# Mutating an antibody Fv against a bacterial carrier domain

The target was a carrier domain-containing protein from Enterobacterales, possibly a single domain of it. Its binding site was largely helical, with hydrophobic side chains among acidic ones.

Target sequence: MIDYNEVYSKVRDMLCEAKDMELASISEDMPLSQLKLDSLDYVELMLLANKEFGVTIETDVFADKPELKLRELCEFISQQSL

Starting Fv: VH: QVQLQESGPGLVKPSETLSLTCTVSGFTYKRALNHWVRQAPGKGLEWLGVINTKGLSGYNTPFTSRLTISVDTSKNQFSLKLSSVTAADTAVYYCARLEPPDETHWGQGTLVTVSS VL: EIVLTQSPDFQSVTPKEKVTITCRASQSVSTLLHWYQQKPDQSPKLLIKHASTLESGIPSRFSGSGSGTDFTLTINSLEAEDAATYYCQQTKRLTSTFGQGTKLEIK

Computed backbone of the complex, before any changes:
Amino acid sequence: MIDYNEVYSKVRDMLCEAKDMELASISEDMPLSQLKLDSLDYVELMLLANKEFGVTIETDVFADKPELKLRELCEFISQQSL
Amino acid sequence: QVQLQESGPGLVKPSETLSLTCTVSGFTYKRALNHWVRQAPGKGLEWLGVINTKGLSGYNTPFTSRLTISVDTSKNQFSLKLSSVTAADTAVYYCARLEPPDETHWGQGTLVTVSS
Amino acid sequence: EIVLTQSPDFQSVTPKEKVTITCRASQSVSTLLHWYQQKPDQSPKLLIKHASTLESGIPSRFSGSGSGTDFTLTINSLEAEDAATYYCQQTKRLTSTFGQGTKLEIK
């Protein structure tokens, strides 16, 4: 299991860069629907999870789930690791 | 206006490495997904892999042992290397780029023939 | 692997007819299915993204529908310039796949 805080930090940094947001404007309790993720964002999340954490995720983990929170995505990634 | 151009040898010998470069110009966004897709003569499209601007890449499963995609941001290029080629790797190779907000651009394609 | 099966493989059509091409996925791809047009000796051109969103610059006679496993590309009034091969593509998984293609010819 990879450290949750490391997963959250890298995912937050990626999302802030992708959506041109300040770090303070993102929180763990934020629903993913608020980020308005596009197809490029989904692929970048999949690449990040695979290369940084060795986790393979598919879009159904987070696509079409408007109430899913960023914490829940990061917990899923953290729990799928060794 | 974003433009992509494939370059590299049109003829490669069996067992050698196929190497192609895609040069990107006219883009306004550094954040992008860069893809390689190929099409064997008379056949459909086959997705090979993707690389982002930070160099994180993903490959189509049959190619994971032979394929490397890389990026050189200082030259605005991304590249493909496919090792141990056979006649089955003869195809037109396309580079493609996805930019925010969901704009897709394709190169014109380059034919690579694998023959002795 | 997610297999995309298009129907028909080939269709000869008359200008101004309505044309329907289908794409069936071996498992759900949600709305992460896209349509491309390819003319001989040209690169593929994106027509429809995310099942139903028309790409900028594409004529409104093209439309897409569907979700899950069954998708349709419709050309409402075919023009001669629409003779081409059409491909569906899924991007639900990182490893993307294309359908086998549907060739449209003008009678």

All structures and outcomes here were predicted computationally, and none was verified by experiment. Numbering is sequential along each chain. Binder residues are marked VH or VL, and unmarked residues belong to the target. Each variant was made from the best design so far, called the template.

## VH p.Gly58Phe and VL p.Lys92Met

VH Gly58 grazed Leu47, while VL Lys92 formed salt bridges with Glu58 and Asp60 and a backbone hydrogen bond with Thr59. When both mutations were applied, contact with the target was predicted to strengthen, and this variant became the template.

VH Phe58 packed against Asn50. VL Met92 kept the backbone bond and lay against Thr59 and Asp60. Added packing may have outweighed the lost salt bridges, though neither mutation was tested alone.

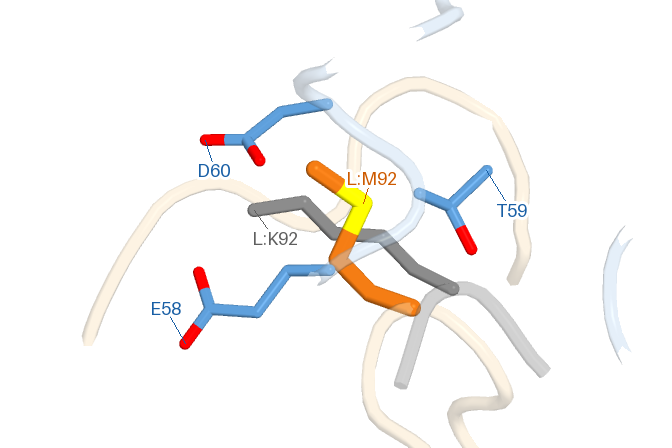
VL p.Lys92Met beside Glu58, Thr59 and Asp60, with the old side chain gray, the new one orange and target residues blue. Only one of the repeated predictions is pictured each time, with dashes for its possible hydrogen bonds; only those that persist from model to model count as bonds in the text.

## VH p.Pro100Leu and VH p.Asp102Leu

VH Pro100 rested on Leu40, and VH Asp102 hydrogen-bonded to Ser39. With both leucines in place, the variant was modelled as a looser binder than the template.

VH Leu100 still met Leu40 and VH Leu102 reached Asp38, but that packing probably made up poorly for a hydrogen bond and proline's rigidity.

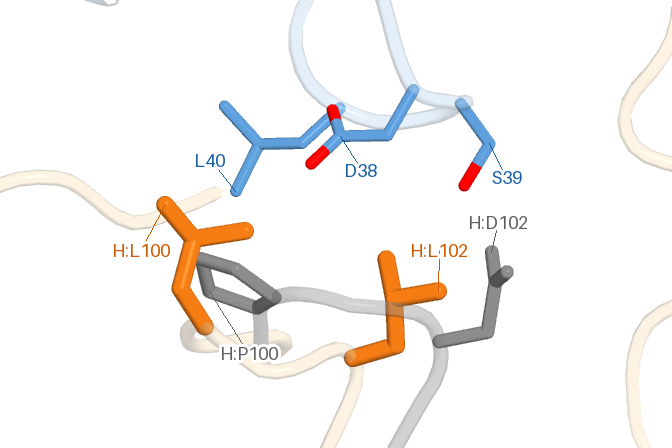
VH p.Pro100Leu and VH p.Asp102Leu near Asp38, Ser39 and Leu40.

## VH p.Arg31Asn, VH p.Asn52Trp and VH p.Pro100Asn

VH Arg31 touched Ala18 and Leu40 and formed salt bridges with Asp41 and Glu44. VH Asn52 hydrogen-bonded to Glu44 and touched Leu47, and VH Pro100 met Leu40. With the binder carrying all three mutations, its predicted affinity fell sharply.

The variant could not be placed reliably on the target, so no contacts explained the loss. Crowding by tryptophan was one possibility.

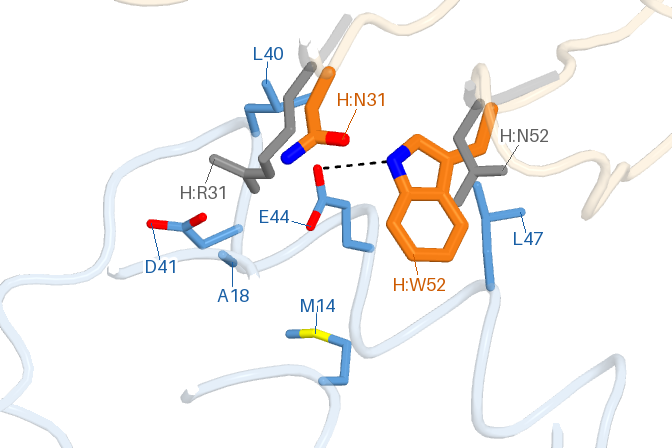
VH p.Arg31Asn and VH p.Asn52Trp with Ala18, Asp41, Glu44 and Leu47.

## VH p.Val50Ala and VH p.Pro100Glu

VH Val50 only brushed Leu47, whereas VH Pro100 sat against Leu40. When these mutations were applied, binding was expected to weaken.

VH Ala50 made no lasting contact, and VH Arg31 lost its Glu44 salt bridge. VH Glu100 still touched Leu40 but brought negative charge close to Asp38, a likely source of repulsion.

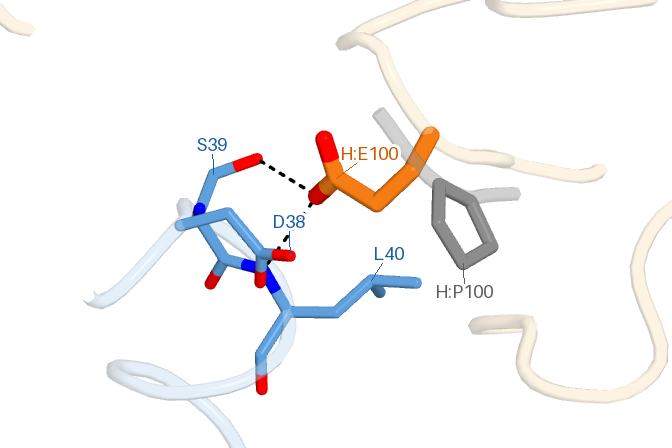
VH p.Pro100Glu near Asp38, Ser39 and Leu40.

## VH p.Asn52Ser and VL p.Met92Tyr

VH Asn52 engaged Glu44 and Leu47, and VL Met92 engaged Thr59 and Asp60. The resulting variant was predicted to bind about as tightly as the template, which was retained.

VH Ser52 scarcely reached its neighbours, while VL Tyr92 kept the packing and a hydrogen bond to Thr59. New contact between VH Leu56 and Leu48 may have offset the losses.

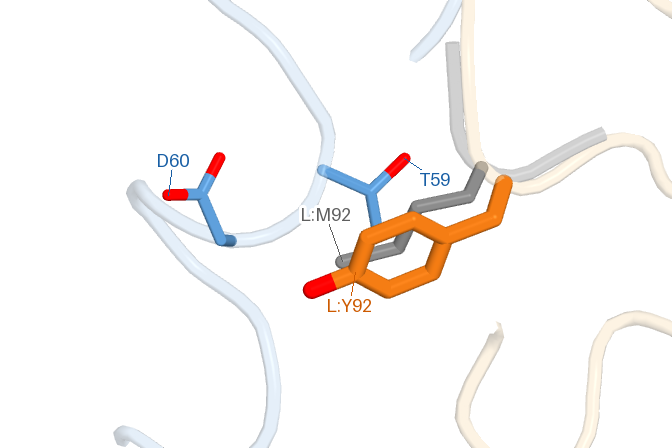
VL p.Met92Tyr beside Thr59 and Asp60.

## VH p.Leu33Glu and VH p.Ser57Ile

VH Leu33 lay against Leu40 and Val43, and VH Ser57 skimmed Leu47. With both mutations, computed affinity dropped steeply.

VH Ile57 gained a backbone hydrogen bond with Lys51, but VH Asn52 lost its bond to Glu44. VH Glu33 still faced Leu40 and Val43, and burying a charge against them was probably costly.

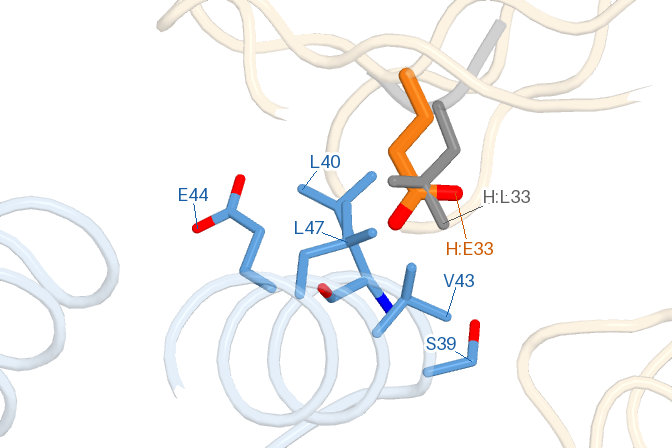
VH p.Leu33Glu among Leu40, Val43 and Glu44.

## VH p.Asn52Tyr and VL p.Ser30His

VH Asn52 bonded to Glu44 beside Leu47, while VL Ser30 hardly reached Asp64. When the pair was applied, binding was predicted to weaken greatly.

VH Tyr52 kept those contacts and added Leu40 and Val43, and VL His30 met Ala63. However, the Fv shifted, and neighbouring VH residues lost contacts with Glu17, Asn50 and Lys51. The larger ring may have gained local packing by displacing its loop.

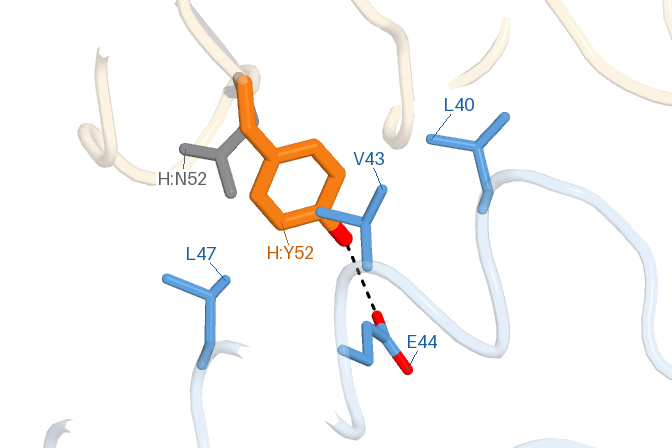
VH p.Asn52Tyr near Leu40, Val43, Glu44 and Leu47, with the old binder overlaid on the new pose.

## VH p.Arg31Leu, VH p.Lys54Arg and VL p.Met92Asn

VH Arg31 paired with Asp41 and Glu44, VH Lys54 paired with Glu17, and VL Met92 contacted Thr59 and Asp60. This variant was modelled as roughly as tight a binder as the template and was not carried forward.

VH Leu31 leaned on Glu17, VH Arg54 made only glancing contacts, and VL Asn92 hydrogen-bonded to Thr59. The salt bridges seemed replaceable, perhaps because contacts formed elsewhere with Ser39 and Asn50.

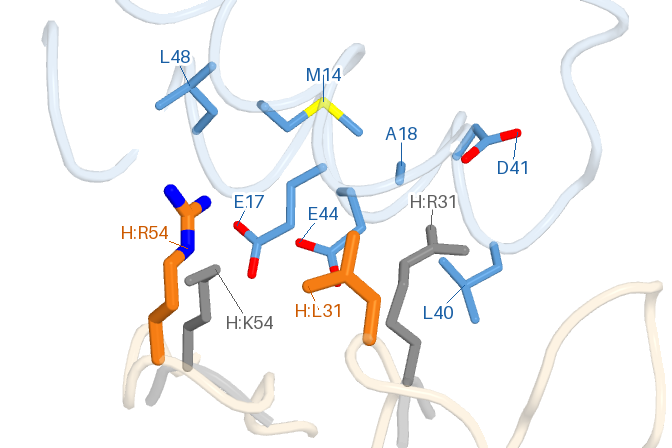
VH p.Arg31Leu and VH p.Lys54Arg near Glu17, Asp41 and Glu44.

## VH p.Asn52Lys and VL p.Leu94Met

VH Asn52 hydrogen-bonded to Glu44, and VL Leu94 covered Met46 and Leu47. With the binder carrying both mutations, its expected affinity fell far below the template's.

VH Lys52 formed a salt bridge with Glu44, and VL Met94 added Asn50 packing and a backbone hydrogen bond with Glu58. These gains did not explain the result, although confining a long, charged lysine may have been costly.

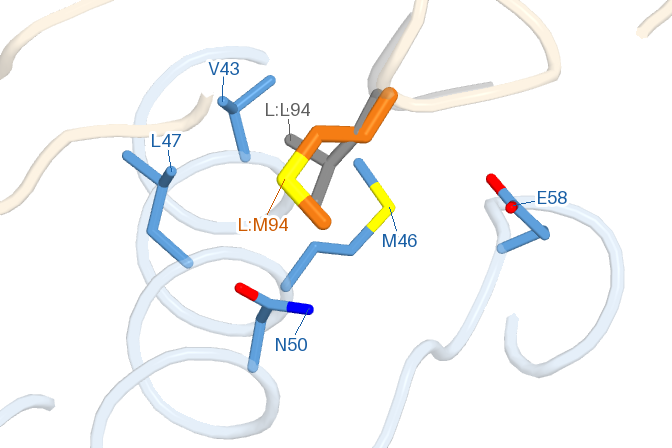
VL p.Leu94Met among Met46, Leu47, Asn50 and Glu58.

## VH p.Asn52His, VH p.Ser57Gly and VL p.Leu94Lys

VH Asn52 held Glu44, VH Ser57 grazed Leu47, and VL Leu94 rested on Met46 and Leu47. When all three were replaced, modelled binding weakened severely.

The Fv moved. VH His52 still bonded to Glu44, but VH Gly57 had no stable contact and VL Lys94 left the hydrophobic patch. Bulk at VH 52 and charge at VL 94 were both plausible causes.

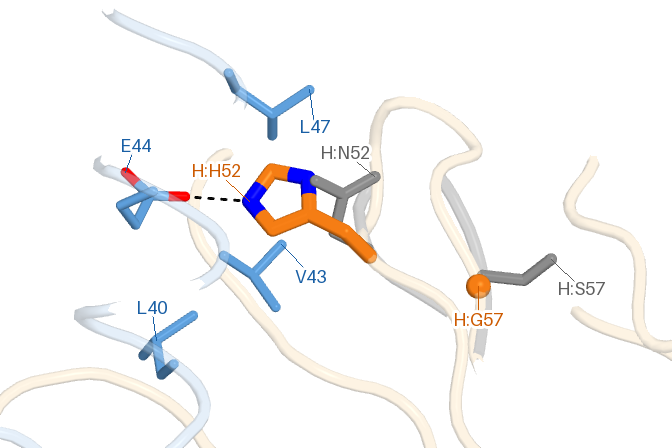
VH p.Asn52His and VH p.Ser57Gly near Val43, Glu44 and Leu47, with the old binder overlaid on the new pose.

## VH p.Leu33Val and VL p.Arg93Asn

VH Leu33 contacted Leu40 and Val43, and VL Arg93 formed a salt bridge with Glu58. The resulting variant was predicted to be a tighter binder and became the template.

VH Val33 and VL Asn93 kept the same packing partners, without the salt bridge. VH Leu98 and VH Asp102 gained contacts with Ser39, suggesting that their loop had settled more closely.

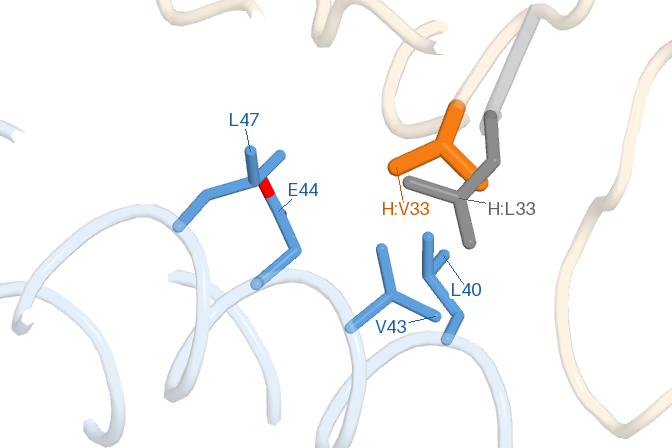
VH p.Leu33Val beside Leu40 and Val43.

## VH p.Thr28Ile and VH p.Val33Leu

VH Thr28 had no persistent contact, while VH Val33 touched Leu40 and Val43. With these mutations, predicted affinity held about steady, and the template stayed.

VH Ile28 remained unengaged and VH Leu33 met the same pair, though some contacts with Ser39 and Thr59 disappeared. Either hydrophobic residue apparently suited VH 33, hinting that the preceding gain owed more to VL 93.

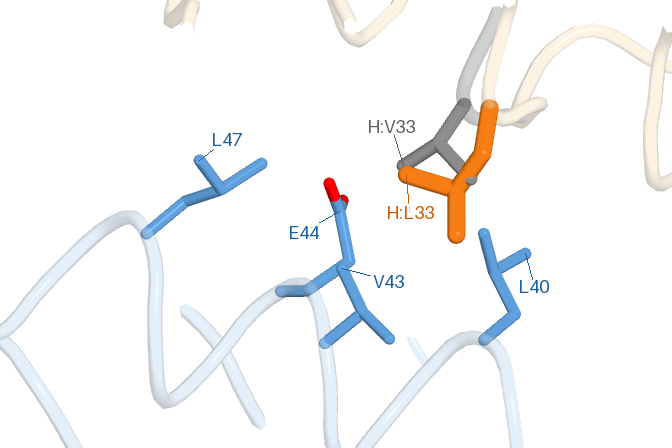
VH p.Val33Leu beside Leu40 and Val43.

## VH p.Phe58Gly and VL p.Asn93Lys

VH Phe58 packed against Asn50, and VL Asn93 against the target's Glu58. When both mutations were applied, contact with the target was expected to weaken.

VH Gly58 merely brushed Leu47, while VL Lys93 restored the salt bridge. As earlier, a charge pair seemed a poor trade for aromatic packing, perhaps because water competes for exposed charges.

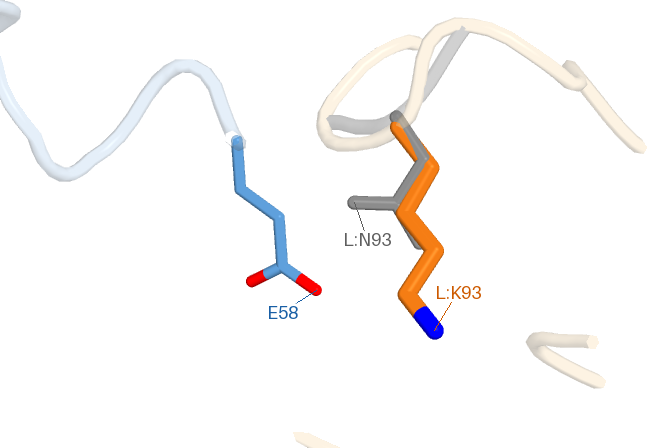
VL p.Asn93Lys beside the target's Glu58.

## VH p.Arg31Tyr, VH p.Phe58Leu and VH p.Pro100Gly

VH Arg31 paired with Asp41 and Glu44, VH Phe58 met Asn50, and VH Pro100 met Leu40. This variant was computed to be a looser binder than the template.

VH Tyr31 lay against Ala18, Leu40 and Glu44, but VH Leu58 and VH Gly100 hardly reached the target. Their reduced packing probably contributed.

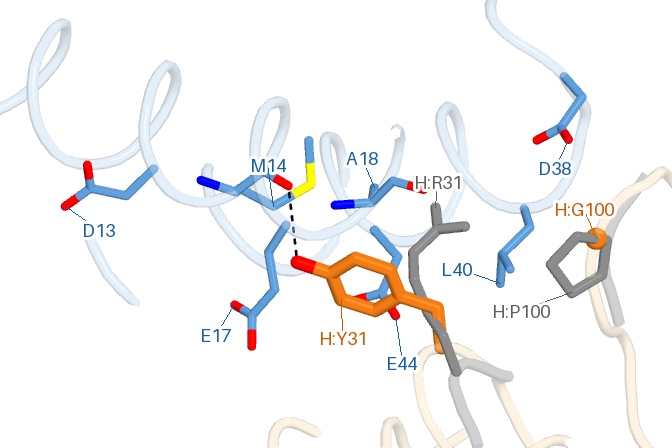
VH p.Arg31Tyr and VH p.Pro100Gly near Ala18, Asp38, Leu40 and Glu44.

## VH p.Arg31His, VH p.Pro101Gly and VL p.Asn93Gln

VH Arg31 bridged to Asp41 and Glu44, VH Pro101 skimmed Asp38 and Ser39, and VL Asn93 touched Glu58. With the binder carrying these mutations, its predicted affinity rose, and all three were kept.

VH His31 hydrogen-bonded to the Glu17 backbone, VH Gly101 made a backbone hydrogen bond with Asp38, and VL Gln93 bonded to Glu58. Together, these bonds may have outweighed the lost salt bridges.

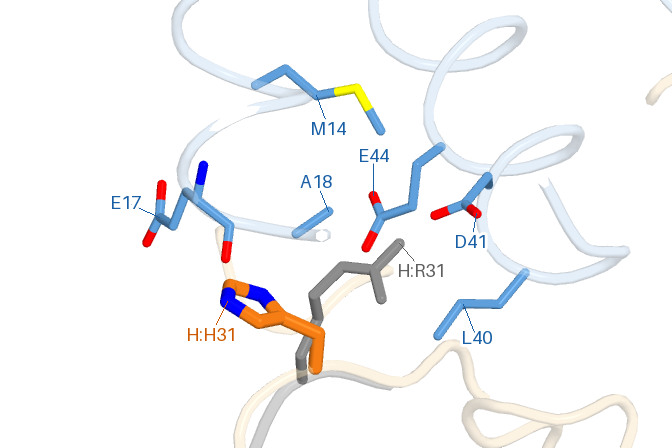
VH p.Arg31His near Glu17, Ala18, Asp41 and Glu44.

## The final design

That last variant was the best overall, with a confidently modelled interface and far better predicted binding than the starting Fv. Relative to the start, it carried p.Arg31His, p.Leu33Val, p.Gly58Phe and p.Pro101Gly in VH, and p.Lys92Met and p.Arg93Gln in VL.

Final Fv: VH: QVQLQESGPGLVKPSETLSLTCTVSGFTYKHAVNHWVRQAPGKGLEWLGVINTKGLSFYNTPFTSRLTISVDTSKNQFSLKLSSVTAADTAVYYCARLEPGDETHWGQGTLVTVSS VL: EIVLTQSPDFQSVTPKEKVTITCRASQSVSTLLHWYQQKPDQSPKLLIKHASTLESGIPSRFSGSGSGTDFTLTINSLEAEDAATYYCQQTMQLTSTFGQGTKLEIK

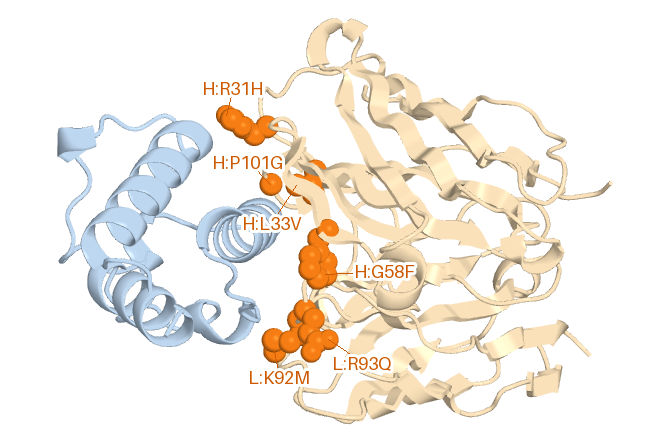
The final complex, with the target pale blue, the binder pale orange and side chains changed from the start as orange spheres.

## What this target wants from a binder

Because mutations always came in groups, preferences at single positions remained inferences. The predictions favored hydrophobic cover for Leu40, Val43, Met46 and Leu47, supplied by valine or leucine at VH 33, proline at VH 100 and leucine at VL 94. They also favored phenylalanine at VH 58, against Asn50.

Around that core, they favored hydrogen bonds: a small polar residue at VH 52 facing Glu44, aspartate at VH 102 for Ser39, and histidine at VH 31 and glycine at VH 101 for Glu17 and Asp38. Despite the acidic surface, neutral methionine and glutamine suited VL 92 and VL 93, along Glu58 to Asp60.

The predictions argued against larger residues at VH 52, replacing VH Pro100, and placing charge on the hydrophobic patch. No variant that added a salt bridge improved predicted binding.